The target is a discoidin domain-containing protein from Actinomycetes.

Target sequence: MTGTVDRAGITASGRATARTAAPAPDGTQHLSHSATATASSVEGGLPRLAARMANDGDPGTRWASSHSDNQWLQLELAAPSTVESVELDWEQACAKSFAIDVSVDGTTWTRAATVDQGTCGTDLVRLPDTGPVRFVRMQGLTRATPYGYSLHELRVFGNPV

Starting minibinder sequence: MLSASWRSLYDPDTGEPLELDDSLSIAELVALFHYHLRRFREFLRWLREDGDDAEYRRARRRYRRVAREIGRQLREARRAA

The two are predicted to dock like this:
């Protein structure tokens, strides 16, 4: 039902760009900074492109994947949480299309949203109520460039349970 | 995987450029060229700061070859237009 449509978040959040500490939506907490980031790959194994660069709060850093469509970045949340929305601050090597998958255990995944036309800027993705989860994953589907995926930030908004 | 997707820009073993998707528009090729050059400068800067001379030289050669191939395809696309 949800998650296949880009919302007005890009236009609404464009004041200082989502990179510069956009506040959490009302009634939610910003869950990303306490989370542990991991990824399917890191371009060239370079430390400057590691997964943690996507949840370090620094808009000048980025994660970058190997150069193929089937790549992902995920956050293990500090506590089981309900997740209301995810905001992606893409670097130029962005996803044409991608999904948001969630999991309780890191092995069994539920597709919470699919974005068929990403903006290559800031994508705000609202999620359906999946109950509490521990993992939130950006799953690449198709790249917009011949490079991999690259994210300045993956932000998760919700509430710990 | 079923939808159109990009090939790698280069053979990871040899560093030689691979053929780009021949359906790219002039605008797409221009954007790719500029982005490749920005990544090229960034990556070489990091190798100067963190890496060694041999790694720097290999990366420089690889990125130059890819830049030349993108440029060649852009020139051909402009001639055909």
């Amino acid at each position: 039902m949800t998650g296949t449509v880009d919302r007005a978040g890009i236009t609404a959040s464009g004041r200082a760009t989502a990179r510069t500490a956009a506040p959490a939506p009302d009634g939610t907490q910003h869950l990303s900074h306490s989370a542990t980031a991991t990824a399917s790959s890191v371009e060239g194994g370079l430390p400057r492109l590691a997964a943690r660069m996507a949840n370090d709060g620094d808009p000048g850093t980025r994660w970058a994947s190997s150069h193929s469509d089937n790549q992902w970045l995920q956050l293990e949340l500090a506590a089981p949480s309900t997740v209301e929305s995810v905001e992606l601050d893409w670097e130029q090597a962005c996803a044409k299309s991608f999904a948001i998958d969630v999991s309780v255990d890191g092995t069994t995944w539920t597709r919470a949203a699919t974005v068929d036309q990403g903006t290559c800027g800031t994508d705000l993705v609202r999620l359906p109520d999946t109950g509490p989860v521990r993992f939130v994953r950006m799953q690449g589907l198709t790249r917009a460039t011949p490079y991999g995926y690259s994210l300045h930030e993956l932000r998760v908004f919700g509430n710990p349970v | 995987m079923l939808s159109a997707s990009w090939r790698s820009l280069y053979d990871p073993d040899t560093g030689e450029p691979l053929e780009l998707d021949d359906s790219l528009s002039i605008a797409e090729l221009v954007a790719l060229f500029h982005y490749h050059l920005r990544r090229f400068r960034e990556f070489l800067r990091w190798l100067r700061e963190d890496g060694d001379d041999a790694e720097y030289r290999r990366a420089r050669r690889r990125y130059r070859r890819v830049a030349r191939e993108i440029g060649r395809q852009l020139r051909e696309a402009r001639r055909a237009a």

All structures and binding changes here come from computational prediction, and none is a laboratory measurement.

## Variant 1: R39I

R39, in the binder's first helix, forms a salt bridge with target E43 and rests against target Y147, while lying near the like-charged target R62. Replacing it with isoleucine is predicted to diminish binding sharply. The model finds no convincing placement for the binder. Isoleucine cannot pair with E43, and that loss probably outweighs any relief from repulsion by R62.

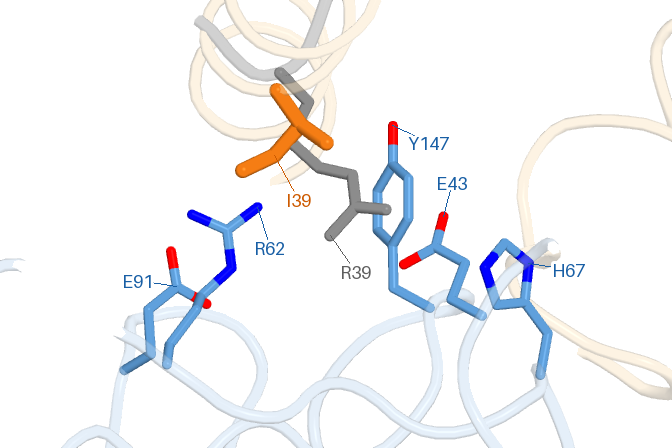
R39I laid onto the baseline's pose, with the old side chain gray, the new one orange, and target E43, R62, H67, E91 and Y147 blue. These views use one predicted model apiece and draw its polar contacts as dashes; some don't hold up in repeat predictions, and the text doesn't count them.

## Variant 2: E42M

About a turn along the same helix, binder E42 makes a salt bridge with target R62. With methionine here, predicted binding falls steeply. The complex has no reliable pose, so there are no new contacts to read, but the likely cost is leaving R62 without its acidic partner.

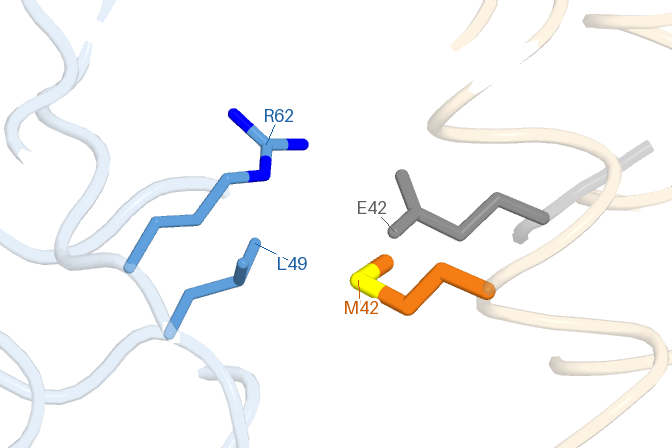
E42M with target L49 and R62.

## Variant 3: H36S + F43H

Both edits are in the first helix, where binder H36 hydrogen-bonds to target Y147 and binder F43 lies against target L46. The pair is predicted to boost binding and becomes the baseline.

S36 keeps the hydrogen bond, while H43 has no stable partner. The binder also shifts: its Y10 gains a backbone hydrogen bond to Y147, its L32 meets target T145, and its R39 comes off Y147. The smaller serine may allow a better seating around Y147, but neither edit can be credited separately.

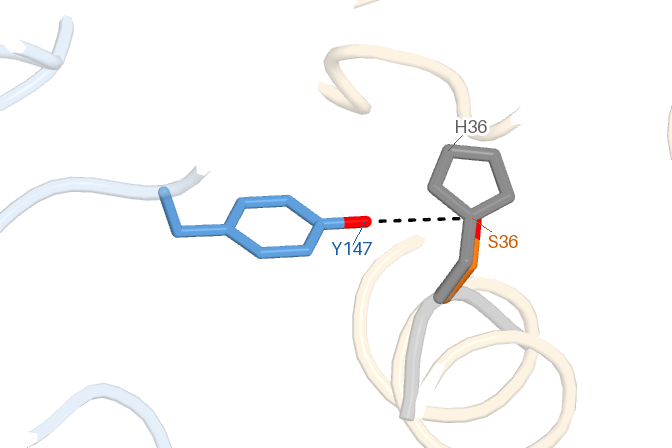
H36S with target Y147.

## Variant 4: E49D

Binder E49, further along the helix, pairs with target R48. Shortening it to aspartate leaves predicted binding about the same, and the baseline keeps the glutamate. D49 only grazes R48, while binder W46 picks up a contact with target L46. Either this salt bridge contributes little or the added packing makes up for it.

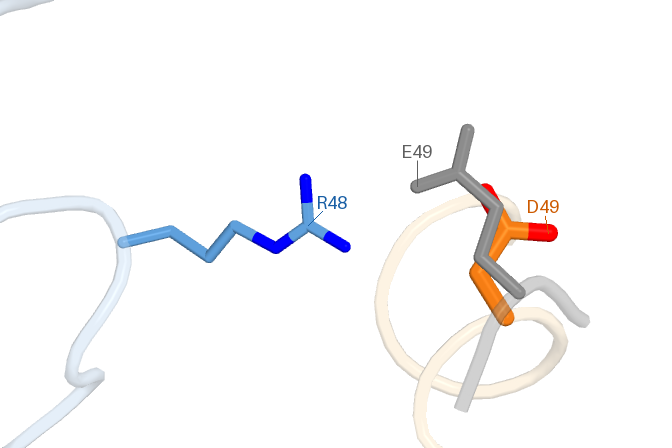
E49D with target R48.

## Variant 5: E19R

E19 sits in a binder loop and only brushes target P146. Reversing its charge is predicted to diminish binding. The arginine makes the same glancing contact, so the interface contacts do not explain the drop.

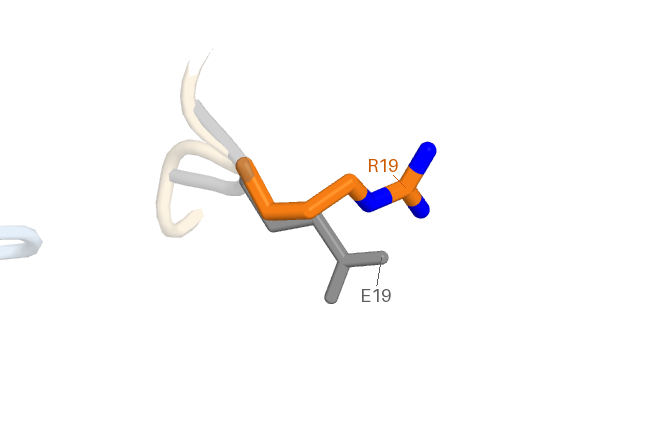
E19R, with no target residue near enough to draw.

## Variant 6: D13H

Another binder loop residue, D13, makes only faint contact with target G44 and L46. Histidine in its place is predicted to boost binding, and the edit joins the baseline.

H13 settles against target E43 and L46, although binder D11 loses its contact with target H67. The ring probably covers this surface better than a short carboxylate does, and it also removes a negative charge from the neighborhood of E43.

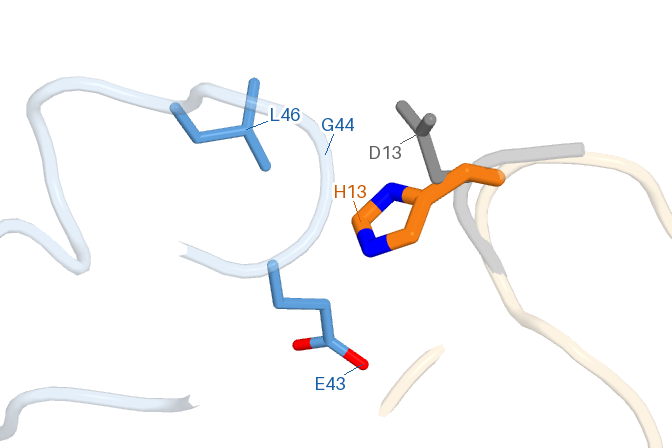
D13H with target E43, G44 and L46.

## Variant 7: R39K + D50N

Binder R39 bridges to target E43 close to target R62, and binder D50, also in the first helix, bridges to target R48. Together the edits are predicted to diminish binding greatly.

K39 keeps the E43 bridge, remains near R62 and touches target Y147, whereas the neutral N50 has no lasting contact. Binder E49 lets go of R48, and binder W46 leaves target L49. In exchange, binder E42 pairs with R48 and binder H13 reaches target G44. The disruption around R48 points toward D50N, though the lysine may share the blame.

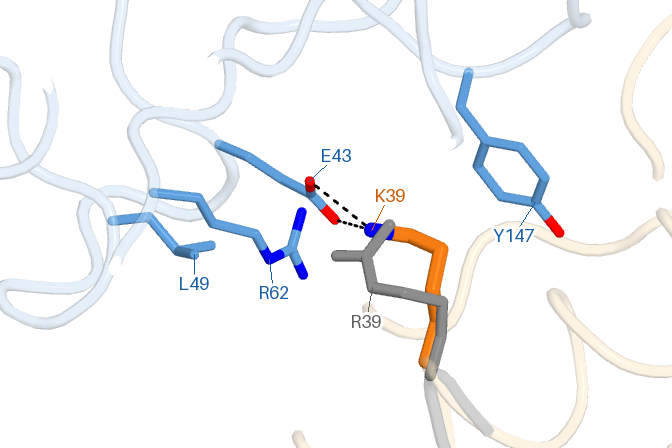
R39K with target E43, L49, R62 and Y147.

## Variant 8: W46E

The ring of binder W46, in the first helix, lies across target R48 and L49. The change to glutamate brings a large loss in predicted binding. E46 still touches R48 and even forms a salt bridge with it, but the L49 contact is gone. This patch seems to need broad nonpolar coverage more than another acid, perhaps because binder E49 and D50 already pair with R48.

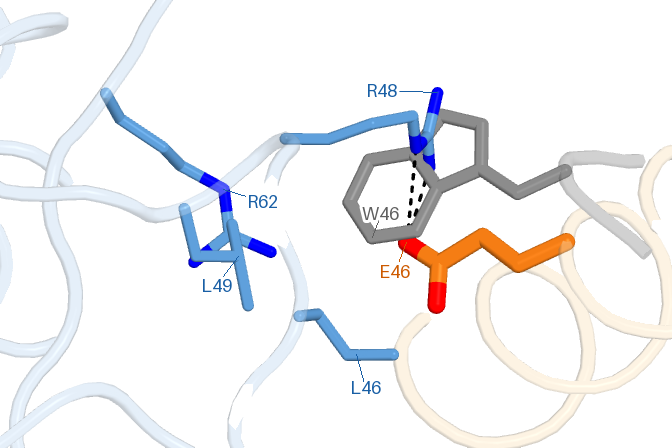
W46E with target L46, R48, L49 and R62.

## Variant 9: L9F

L9, on the binder's first strand, nestles against target P146 and Y147. Enlarging it to phenylalanine is predicted to diminish binding. F9 holds on to P146 but loses Y147, which suggests that the rigid ring fits poorly beside the tyrosine.

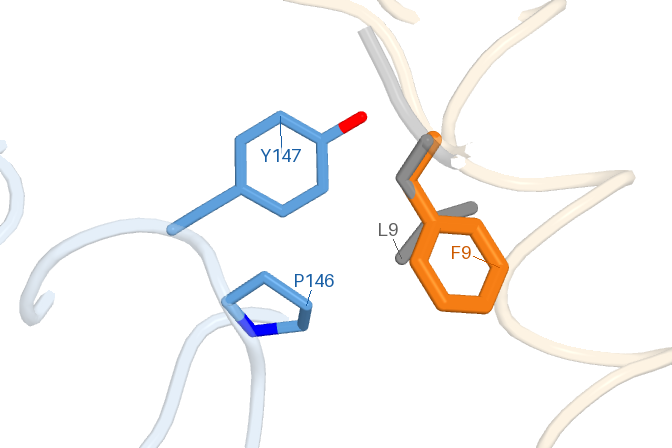
L9F with target P146 and Y147.

## Variant 10: L32P + D50E

In the first helix, binder L32 leans on target T145 and binder D50 pairs with target R48. Predicted binding drops heavily with these two edits, and the binder has no dependable placement. Proline lacks the backbone NH that a helix uses for hydrogen bonding, making it the likelier cause. D50E keeps its charge, but its own effect cannot be separated out.

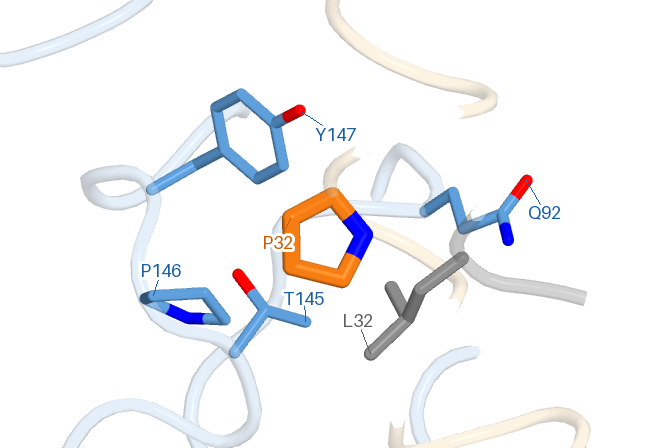
L32P laid onto the baseline's pose, with target Q92, T145, P146 and Y147.

## Variant 11: Y10A

Binder Y10, on the first strand, makes a backbone hydrogen bond to target Y147. Trimming it to alanine is predicted to diminish binding.

A10 scarcely reaches Y147, and binder L9 slips off target P146. New packing by binder L32 on P146 and binder R39 on Y147 does not make up the difference. Even a backbone bond can depend on a side chain, and the tyrosine may hold the strand in position.

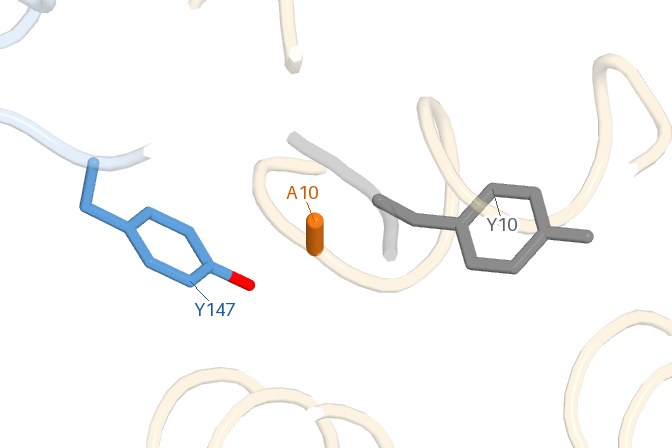
Y10A with target Y147.

## Variant 12: A31L + S36P

Binder A31 lightly touches target Q92, and binder S36 hydrogen-bonds to target Y147, both from the first helix. The combination is predicted to diminish binding severely, and no trustworthy pose emerges. Proline removes the serine hydroxyl and probably distorts the helix, while leucine could crowd Q92. Either could be responsible.

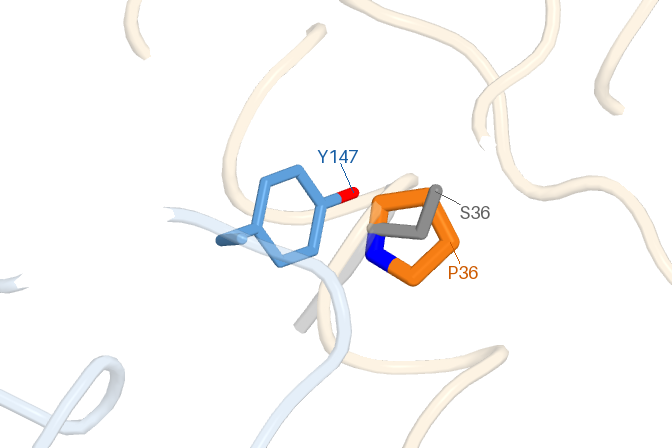
S36P with target Y147.

## Variant 13: Y10E

This edit puts glutamate in place of binder Y10, the residue with the backbone hydrogen bond to target Y147. Predicted binding goes down.

E10 makes no consistent target contact, and binder L9 again leaves target P146. The binder gains packing from D11 on target H67 and from L32 on P146, plus a salt bridge from R38 to target E91. Since alanine and glutamate both give up the bond to Y147, the missing tyrosine is a simpler explanation than the added charge.

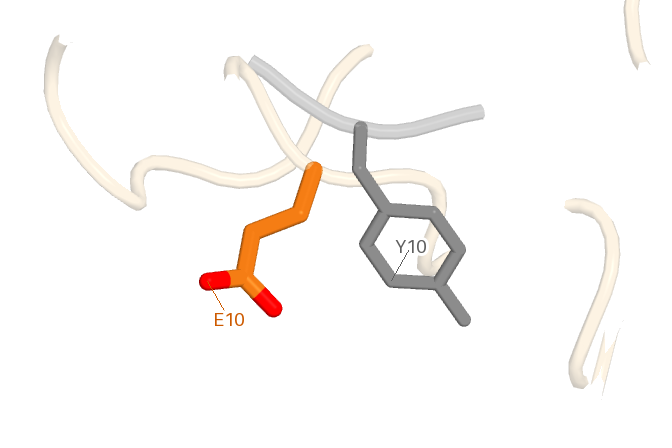
Y10E, with no target residue close enough to show.

## Variant 14: Y35W + D50A

Binder Y35, in the first helix, hydrogen-bonds to target E91 and fits against target E91, Q92, A93 and Y147. Binder D50 pairs with target R48. Changing both is predicted to diminish binding by a wide margin, and the model cannot place the binder with confidence. Tryptophan is bulkier and lacks the tyrosine's hydroxyl, while alanine cannot form a salt bridge, so both edits plausibly contribute.

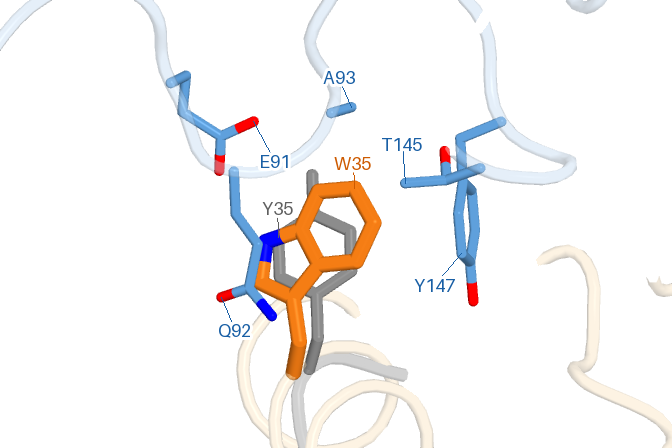
Y35W laid onto the baseline's pose, with target E91, Q92, A93, T145 and Y147.

## Variant 15: E42M

The methionine edit returns on a baseline that now carries D13H + H36S + F43H, with binder E42 still bridging to target R62. It is again predicted to diminish binding, though less drastically than before. This time the binder has a pose, in which M42 finds no steady partner. Both results suggest that R62 is best met by an acid.

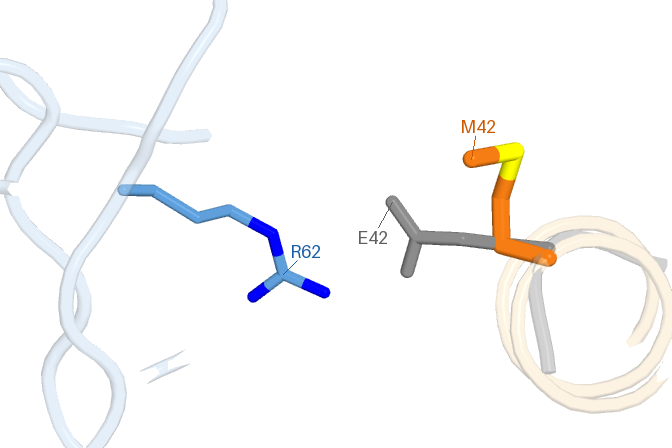
E42M with target R62.

## Variant 16: L9V

Binder L9, which packs from the first strand against target P146 and Y147, is shortened to valine. The edit is predicted to boost binding and is carried forward.

V9 keeps Y147 and gives up P146, the reverse of what phenylalanine does. That comparison suggests Y147 is the more valuable partner for this position. Valine's compact, branched shape also suits a strand, which may explain its edge over leucine.

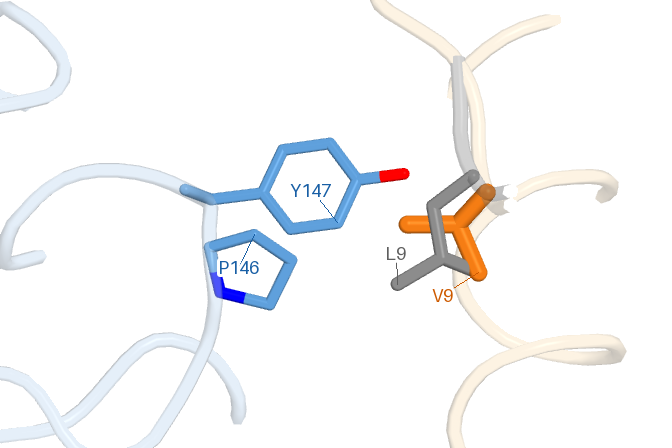
L9V with target P146 and Y147.

## Variant 17: S36K + D50I

These helix edits replace binder S36, which hydrogen-bonds to target Y147, and binder D50, which pairs with target R48. They are predicted to diminish binding substantially, leaving no credible pose. Lysine may be too long for the space beside Y147, and isoleucine offers R48 no charge. Every variant that alters D50 fares much worse, but each carries a second edit, so the aspartate's importance remains an inference.

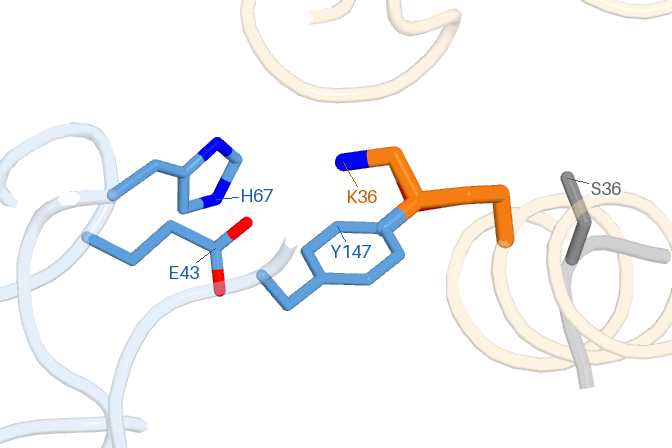
S36K with target E43, H67 and Y147.

## Variant 18: E19V

Binder E19, the loop residue at the fringe of target P146, becomes valine. Predicted binding is essentially unchanged, and the baseline stays as it is. V19 is just as peripheral as the glutamate. The negative charge therefore seems dispensable, and the earlier loss with arginine probably reflects something about arginine itself.

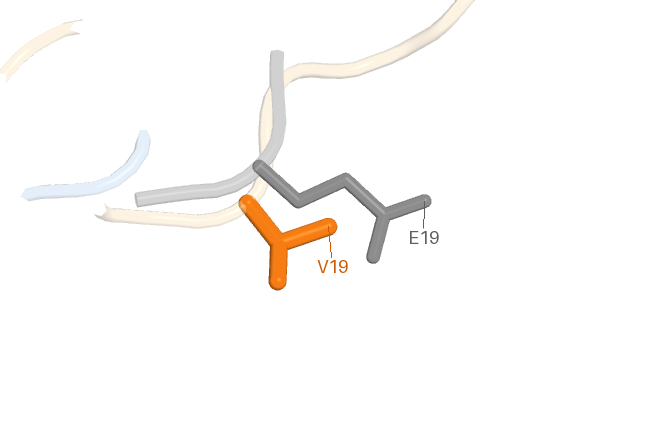
E19V, with no target residue within drawing range.

## What this target wants from a binder

The best design is variant 16, which carries L9V + D13H + H36S + F43H. It has a confidently modelled interface and is predicted to bind far better than the starting design.

Final sequence: MLSASWRSVYDPHTGEPLELDDSLSIAELVALFHYSLRRFREHLRWLREDGDDAEYRRARRRYRRVAREIGRQLREARRAA

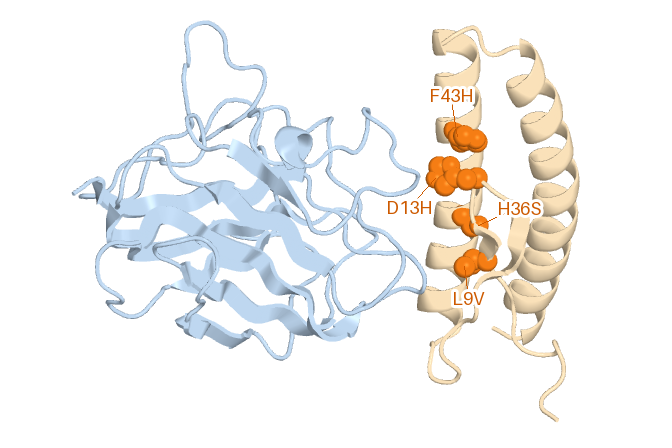
The whole final complex, with the target pale blue, the binder pale orange, and side chains that differ from the start as orange spheres.

The predictions favor a binder that closely surrounds the target's T145–Y147 loop. That means a compact nonpolar residue at binder position 9, tyrosine at 10 to support the backbone hydrogen bond, and packing from binder L18, L20 and L32. Binder S36 hydrogen-bonds to Y147, while binder Y35 spans from Y147 to target E91, Q92 and A93. Binder R38 adds a salt bridge to E91 and a hydrogen bond to Q92. The case for positions 18, 20 and 38 rests on modelled contacts alone, and positions 32, 35 and 36 change only in paired edits.

Further along the helix, the predictions favor matched charges around a large aromatic residue. Binder R39 faces target E43, which binder H13 also packs against and hydrogen-bonds to in the final model. Binder E42 faces target R62, and binder W46 covers target L46, R48 and L49. An acid at binder position 50 probably helps hold R48, while position 49 tolerates a shorter acid.

The predictions argue against nonpolar replacements at binder positions 39 and 42, trading W46 for an acid, removing Y10, phenylalanine at 9 and arginine at 19. Proline in the binding helix also looks best avoided, although it appears only alongside other edits.